Engineer: The starting design is a 121-residue nanobody against the bacterial phosphocarrier protein HPr.

The target sequence is: MVSRIIEITNKSGLHVRPAARLSKAAEHCSSKVEIVYEGTVINAKSLLNIVSKAIAKGTEVELRCTGTNEEEDLEYMAEAFQNLE

The starting nanobody is: QVQLQESGGGLVQAGGSLRLSCAASRSGIVIHRFNWYRQPPGMQRELVATIKHRTKTKYADSVKGRFTISRDRARNTVYLQMNSLKPEDTGVYYCNARALNLDTGKLEDYWGQGTQVTVSS

In silico complex, binder last:
Amino acid sequence: MVSRIIEITNKSGLHVRPAARLSKAAEHCSSKVEIVYEGTVINAKSLLNIVSKAIAKGTEVELRCTGTNEEEDLEYMAEAFQNLE
Amino acid sequence: QVQLQESGGGLVQAGGSLRLSCAASRSGIVIHRFNWYRQPPGMQRELVATIKHRTKTKYADSVKGRFTISRDRARNTVYLQMNSLKPEDTGVYYCNARALNLDTGKLEDYWGQGTQVTVSS
Repeated sequence: MVSRIIEITNKSGLHVRPAARLSKAAEHCSSKVEIVYEGTVINAKSLLNIVSKAIAKGTEVELRCTGTNEEEDLEYMAEAFQNLE
Repeated sequence: QVQLQESGGGLVQAGGSLRLSCAASRSGIVIHRFNWYRQPPGMQRELVATIKHRTKTKYADSVKGRFTISRDRARNTVYLQMNSLKPEDTGVYYCNARALNLDTGKLEDYWGQGTQVTVSS
């Protein structure tokens, strides 16, 4: 398992459309992809999980990847966070 | 629309160096890999270098030890440092990106228009 702290920088936070983009990126990863927010573990491959937390711009979350390609997938997902809007 | 913009080509004498750049101009994608291709005069396009992730690179045998591919993730930019240039390195150099389109969920290829590199004796 590898992880990184990510600040949510896109204007709208993780509302429906940015969340959909993020989940599509996660679905391309072979790793388990999780977002840790306020002690809750969110499945990043689930649009509904992401949207339900209403995570706003300026929030810091932990991006967590677990699997054979976890280091690759961590970098890939971190890049996805910069391309949501 | 995704646009790749190459720059840094030109005329150089044998033994010289050039640095090519290629920038992707759109959000809503995640780059899986960047490639540099070249097309020598009268020949088919050939793969020169590949970068996956931050540091996983592969090179054509003809350029190993002379060319270095690198990536600036913050700027969605790939570079090709070309040292010890030879006349046979002459050609049009194309940037290619394989990227996930975050709106469609499909992996797509994007191409630049190319930049001319001419190496004189």

With each chain numbered sequentially, not by an antibody scheme, how does it sit?

Analyst: All structures and binding effects here are computed, not measured. In the binder's CDR1, Val30 rests against target Tyr76, Glu79 and Ala80, and His32 hydrogen-bonds to Tyr76. Binder Lys56 in CDR2 and framework Arg71 and Arg73 form salt bridges with target Glu72, Glu79 and Glu75, respectively. In CDR3, Leu100 meets target His28, Leu102 lies against Arg21, Ala25 and Asn83, and Asp103 pairs with Arg21. Binder Arg26 and Arg73 also sit near like charges, target Arg21 and Arg4.

Engineer: Changes always refer to the binder, and each candidate is compared with the incumbent, the best design so far. What about T55K, at a CDR2 threonine with no stable hold on the target?

Analyst: Predicted binding is improved, and T55K is carried forward. Lys55 finds no lasting partner either. Binder Leu100 gains contact with target Tyr76, while the salt bridges to target Glu72 and Glu75 disappear. Extra positive charge may suit this acidic region, but the contacts do not explain the gain.

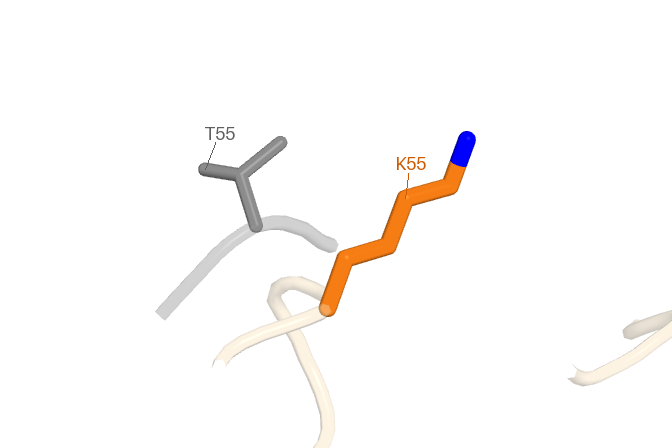
T55K, with no target residue close enough to draw; close-ups show old side chains gray, new ones orange and target residues blue. The close-ups each come from a single predicted structure, whose polar contacts are dashed; a bond that most other predictions lack is treated as absent in the text.

Engineer: How does G28S+G105R fare? Gly28 in CDR1 shares a backbone hydrogen bond with target Asn83, and Gly105 in CDR3 grazes target Lys24.

Analyst: It is predicted to be severely damaging, leaving no reliable binding pose. Arginine could crowd or repel target Lys24, though the two changes cannot be separated.

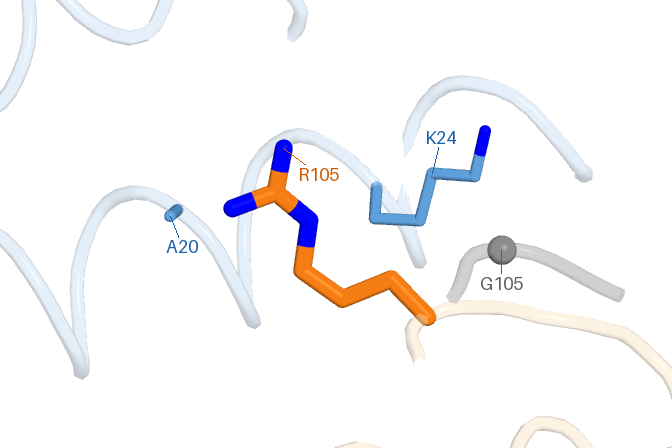
G105R with target Ala20 and Lys24.

Engineer: And L100V+D103Q in CDR3? Leu100 touches target His28 and Tyr76, while Asp103 forms salt bridges with target Arg17 and Arg21.

Analyst: Predicted affinity decreases sharply, and the nanobody cannot be placed with confidence. Valine has less reach than leucine, and glutamine lacks the charge that complements the arginines. Either loss could be responsible.

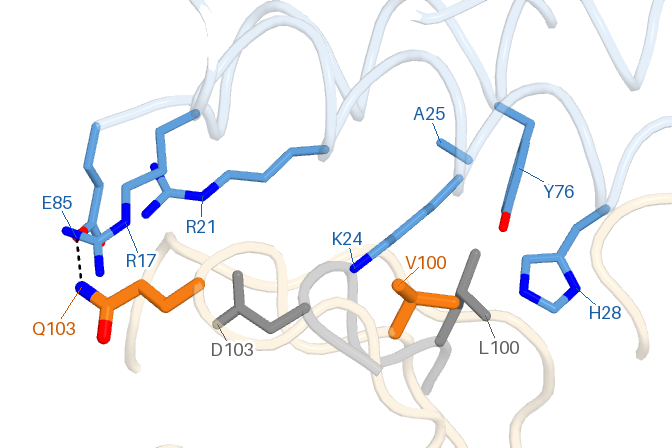
L100V+D103Q with target residues including Arg17, Arg21, His28 and Tyr76.

Engineer: What does G105E do alone, where the glycine just brushes target Lys24?

Analyst: The predicted effect is strongly negative. Glu105 lies against Lys24 without forming a salt bridge. Binder His53, Leu100 and Leu107 lose their contacts with target Glu75, Tyr76 and His28, respectively. Since even a complementary charge fares poorly, I suspect the loop needs glycine's small size or backbone freedom.

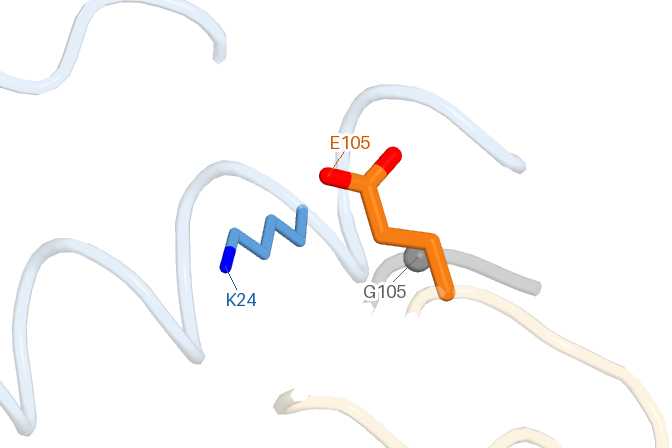
G105E beside target Lys24.

Engineer: Consider T104L+L107K in CDR3. Thr104 skims target Lys24, and Leu107 leans on target His28.

Analyst: That pair is computed to be unfavorable. Neither new side chain keeps a consistent contact. Binder His32 also loses its hydrogen bond to target Tyr76, and His53 leaves target Glu75. Giving up a nonpolar surface against the His28 ring may contribute, but neither change is isolated.

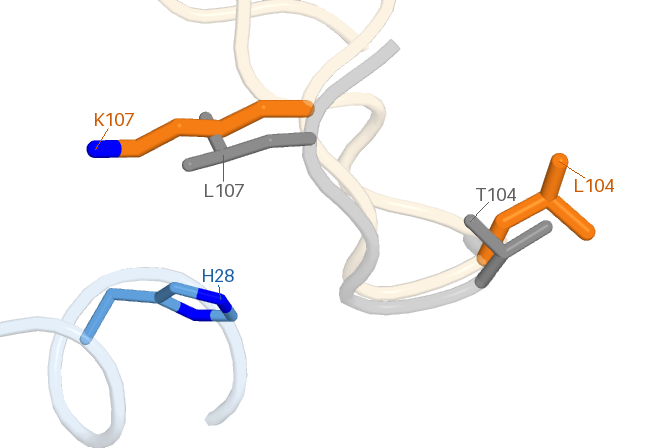
T104L+L107K with target His28.

Engineer: What happens with V30K+H53K? Val30 sits against target Tyr76, Glu79 and Ala80. His53, in CDR2, contacts target Glu75 and Tyr76 and hydrogen-bonds to Glu79.

Analyst: Predicted binding is greatly reduced, with no dependable pose. Lysines might seem suited to so many glutamates, but Val30 covers a partly nonpolar patch where burying a charge is probably costly. Replacing His53 could also contribute.

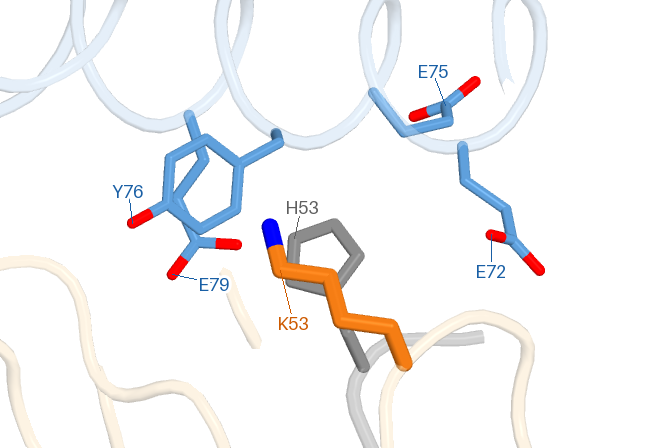
H53K, with the variant laid onto the earlier design's pose, near target Glu72, Glu75, Tyr76 and Glu79.

Engineer: How about G28D, at the glycine whose backbone bonds to target Asn83?

Analyst: It is computed to be highly unfavorable, and no convincing complex emerges. Target Arg21 is a potential partner nearby, but so close to the target's acidic end, at Glu85, a negative charge may be unwelcome. Without a pose, that remains a guess.

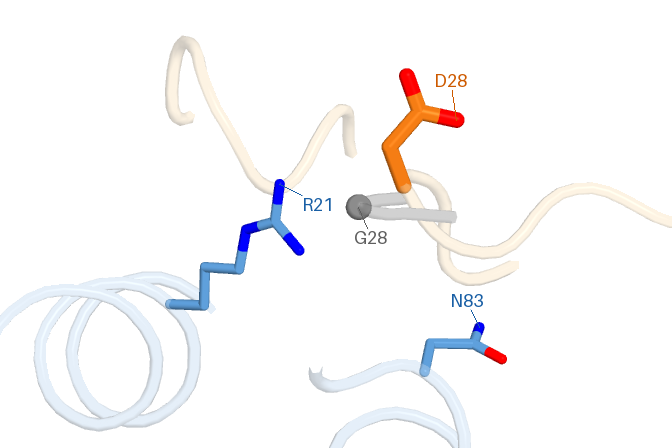
G28D near target Arg21 and Asn83.

Engineer: Take G28T+I29T. Gly28 has that same backbone bond, and Ile29 makes only glancing contact with target Asn83.

Analyst: Predicted affinity increases, and both changes join the incumbent. Thr28 rests against target Arg21, and the backbone of Thr29 now supplies the hydrogen bond to Asn83. This comes despite binder Leu100 leaving target Tyr76, Asp103 losing target Arg17, and Leu107 leaving target His28. CDR1 may simply seat better, though neither threonine can take the credit alone. Glycine is evidently not essential at position 28.

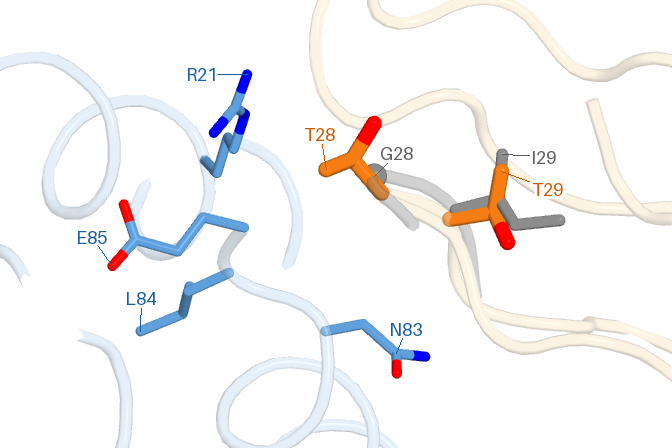
G28T+I29T with target Arg21, Asn83, Leu84 and Glu85.

Engineer: What about K56N+L107Y? In this incumbent, neither Lys56 in CDR2 nor Leu107 in CDR3 holds the target consistently.

Analyst: The pair is predicted to be advantageous, so both are kept. Tyr107 lies against target His28 and hydrogen-bonds to it, and the backbone of binder Gly105 bonds to His28 too. Asn56 only grazes target Glu72, while binder His32 loses its bond and packing with target Tyr76. Tyrosine's ring and hydroxyl plausibly suit a histidine, although its contribution is not isolated.

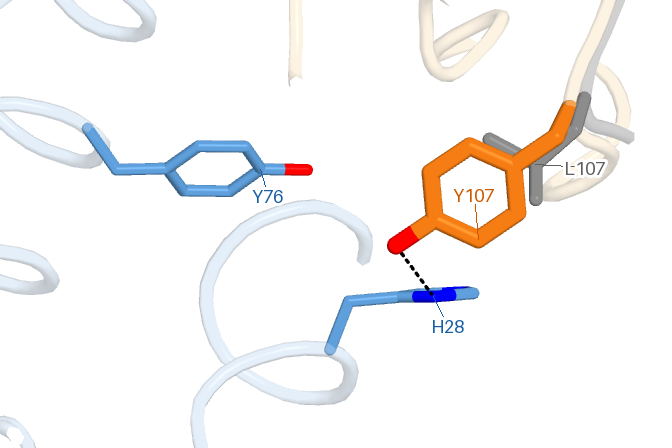
L107Y with target His28 and Tyr76.

Engineer: How does I31V+L102V turn out? The backbone of Ile31 in CDR1 bonds to target Glu79, and Leu102 in CDR3 covers target Arg21 and Ala25.

Analyst: Predicted binding is much reduced, and the pose becomes uncertain. Each change removes just one carbon, but valine may fall short of Ala25 or support CDR1 differently. This candidate cannot tell us which.

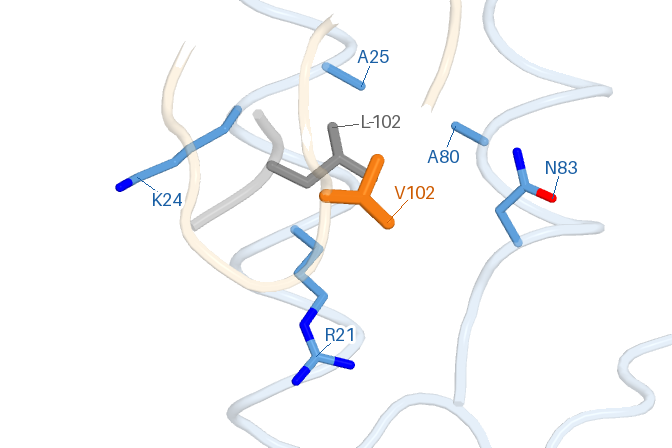
L102V with target residues including Arg21 and Ala25.

Engineer: And K55V+G105V? Lys55 now has a salt bridge to target Glu71, and Gly105 has its backbone bond to target His28.

Analyst: The predicted effect is heavily negative, without a trustworthy pose. Valine cannot make that salt bridge, and its branched side chain may distort the loop at position 105. That fits the other glycine replacements there, though either change could be to blame.

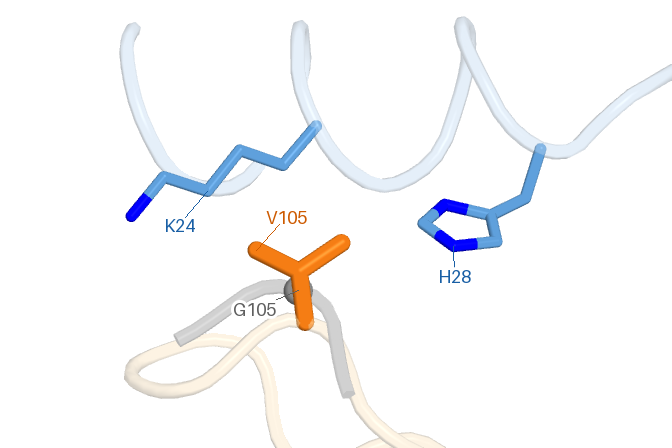
G105V with target Lys24 and His28.

Engineer: What does I31H do, given that the isoleucine binds target Glu79 through its backbone?

Analyst: Predicted affinity falls steeply, and no pose is well supported. Histidine has the same backbone atoms, so I infer that the isoleucine side chain helps hold CDR1 in a shape that presents them to the target.

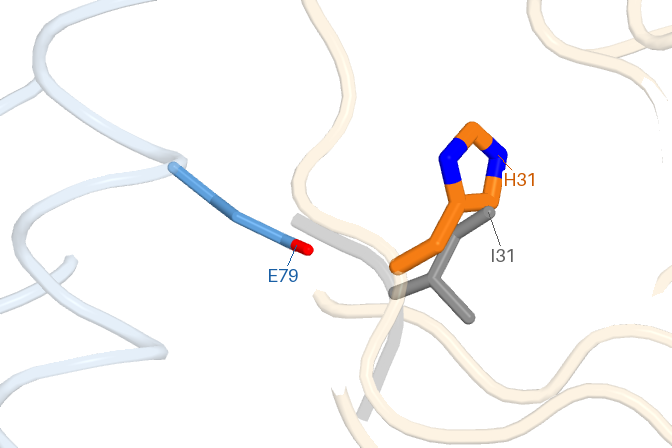
I31H beside target Glu79.

Engineer: Consider H53S. In the incumbent, His53 rests against target Glu72.

Analyst: Predicted binding is essentially unchanged, so the incumbent stays. Ser53 still contacts Glu72, although binder Tyr107 loses its hydrogen bond to target His28. A small polar side chain appears sufficient here.

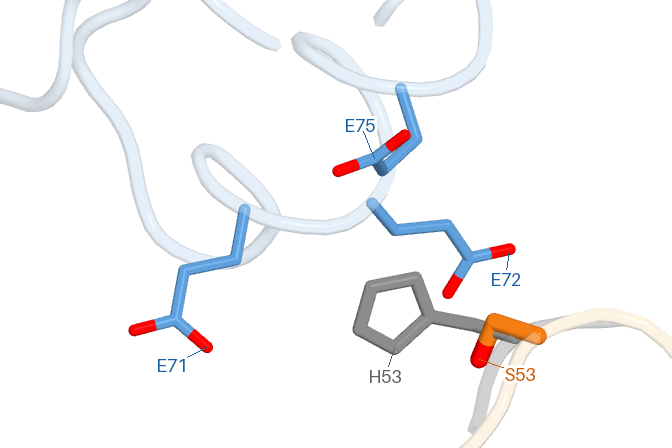
H53S with target Glu71, Glu72 and Glu75.

Engineer: What of T28H+I31K, where Thr28 touches target Arg21 and Ile31 makes its backbone bond to target Glu79?

Analyst: The combination is predicted to be very damaging. Yet the binder's new His28 hydrogen-bonds to Arg21 and also reaches target Glu85, and Lys31 keeps the backbone bond. Binder Arg54 gains a salt bridge to target Glu71, while Arg73 loses its packing against target Glu75. These contacts do not explain the drop, though losing isoleucine's support of the loop might.

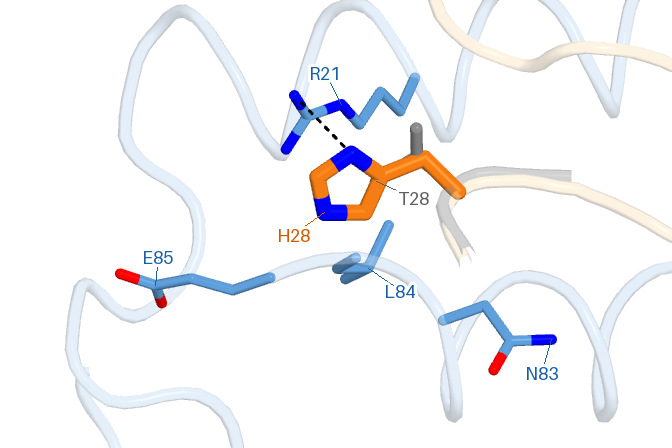
T28H with target Arg21, Asn83, Leu84 and Glu85.

Engineer: How does H32Y fare? This CDR1 histidine is now only at the edge of target Tyr76.

Analyst: Predicted affinity decreases. Tyr32 does settle against Tyr76, and binder Arg26 gains a salt bridge to target Glu79, but Ile31 loses its backbone bond to that glutamate. The larger ring may shift the loop, trading away a more useful interaction.

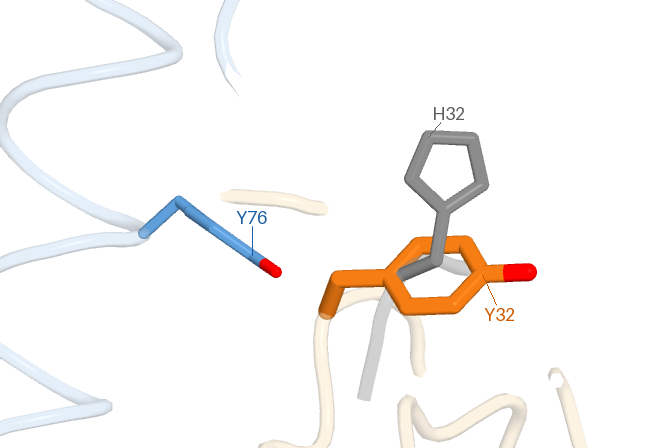
H32Y beside target Tyr76.

Engineer: And R54N+L100F? Arg54 in CDR2 lightly touches target Glu71 and Glu75, and Leu100 sits against target His28.

Analyst: The predicted effect is negative. Asn54 contacts target Glu72 and Glu75, Phe100 spans target Lys24 and His28, and binder His53 gains target Tyr76. However, the backbone bonds from binder Ile31 and Gly105 vanish, as does Arg73's packing against Glu75. Added bulk may displace the loops, or the lost positive charge may matter.

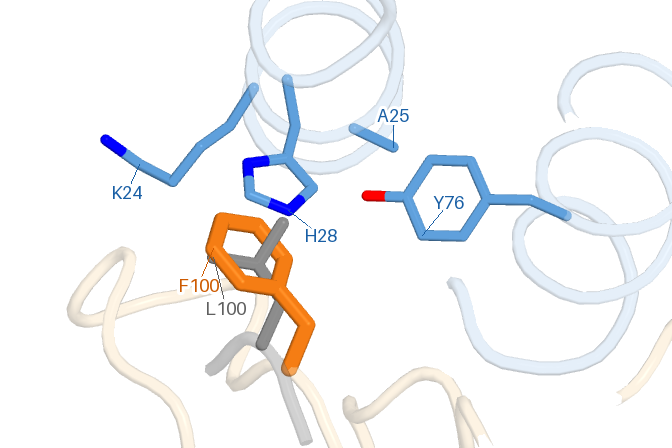
L100F with target Lys24, Ala25, His28 and Tyr76.

Engineer: What about V30I+I31V? Val30 covers target Tyr76, Glu79 and Ala80, and Ile31 bonds to Glu79 through its backbone.

Analyst: This swap is computed to be strongly unfavorable. Ile30 keeps the same partners, but Val31 only skims Glu79. Binder Thr29 and Tyr107 lose their hydrogen bonds to target Asn83 and His28, and Arg73 loses packing against target Glu75. Binder Arg54 gains a salt bridge to target Glu71 and contact with Glu72, apparently too little compensation. CDR1 seems sensitive to exact shape, though the changes are not separated.

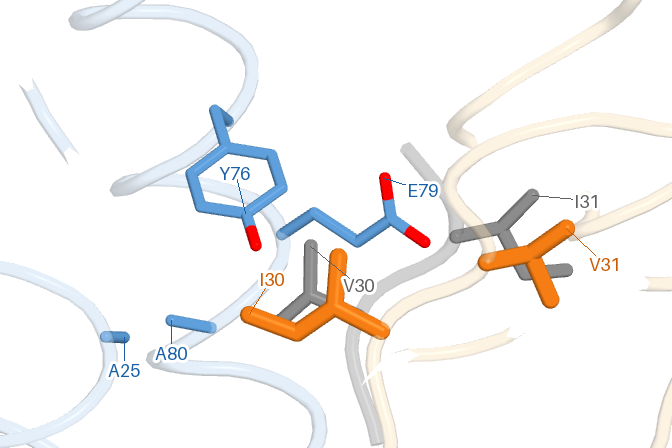
V30I+I31V with target Ala25, Tyr76, Glu79 and Ala80.

Engineer: What does K106E do, at a CDR3 lysine with no persistent target partner?

Analyst: The charge reversal is predicted to be tolerated, with about the same result as the incumbent, and is not kept. Glu106 has no regular partner either, which probably explains why its charge matters little.

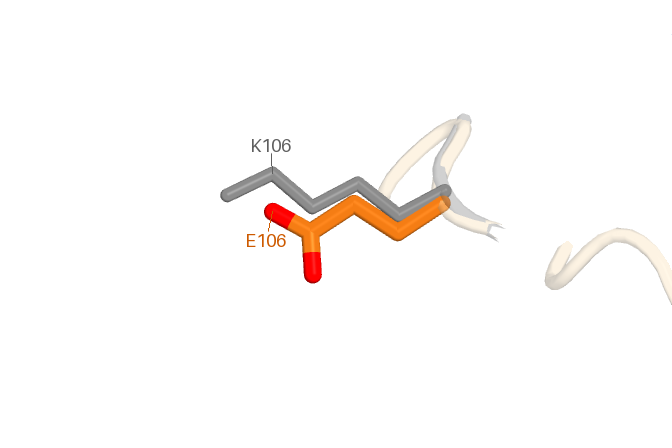
K106E, with no target residue near enough to draw.

Engineer: And R98H, where the CDR3 arginine has no sustained contact with the target?

Analyst: The predicted effect is roughly neutral, and the incumbent remains. His98 also stays out of the interface, suggesting that the arginine's length and charge are dispensable.

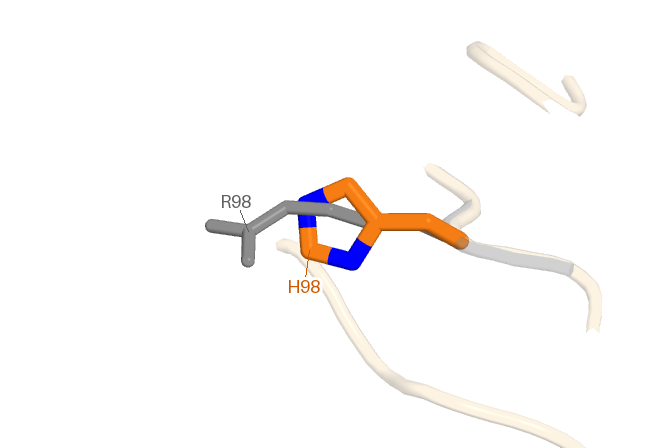
R98H, with no target residue within drawing range.

Engineer: Which design comes out best overall?

Analyst: The one carrying G28T+I29T+T55K+K56N+L107Y. Its predicted binding is greatly improved over the start, though the modelled interface is only moderately confident.

Its sequence is: QVQLQESGGGLVQAGGSLRLSCAASRSTTVIHRFNWYRQPPGMQRELVATIKHRKNTKYADSVKGRFTISRDRARNTVYLQMNSLKPEDTGVYYCNARALNLDTGKYEDYWGQGTQVTVSS

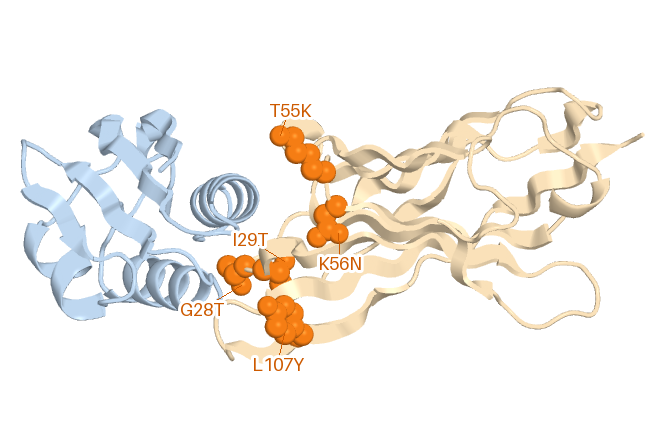
The whole final complex, with the target pale blue, the binder pale orange and side chains that differ from the start as orange spheres.

Engineer: So what does this target want from a binder?

Analyst: The predictions favor a closely fitted CDR1, with a compact nonpolar Val30 against target Tyr76, Glu79 and Ala80, and Ile31 presenting its backbone to Glu79. Threonines at binder positions 28 and 29 work as a pair, meeting target Arg21 and Asn83.

They also favor matching charges on both sides of the site. Binder Lys55, Arg71 and Arg73 pair with target Glu71, Glu75 and Glu79, while Asp103 pairs with target Arg21. In CDR3, leucines at 100 and 102 cover target His28, Arg21 and Ala25, and Tyr107 and the Gly105 backbone hydrogen-bond to His28. Several of these preferences rest on paired changes or modelled contacts alone. Binder positions 53, 98 and 106 each tolerate the single change made there.

The predictions argue against replacing binder Gly105 or Ile31, and against aspartate at 28 or tyrosine at 32. Less certainly, they discourage lysine at 30 and shortening either leucine. Extra side-chain contacts are not expected to help when they cost the backbone hydrogen bonds to target Glu79, Asn83 or His28.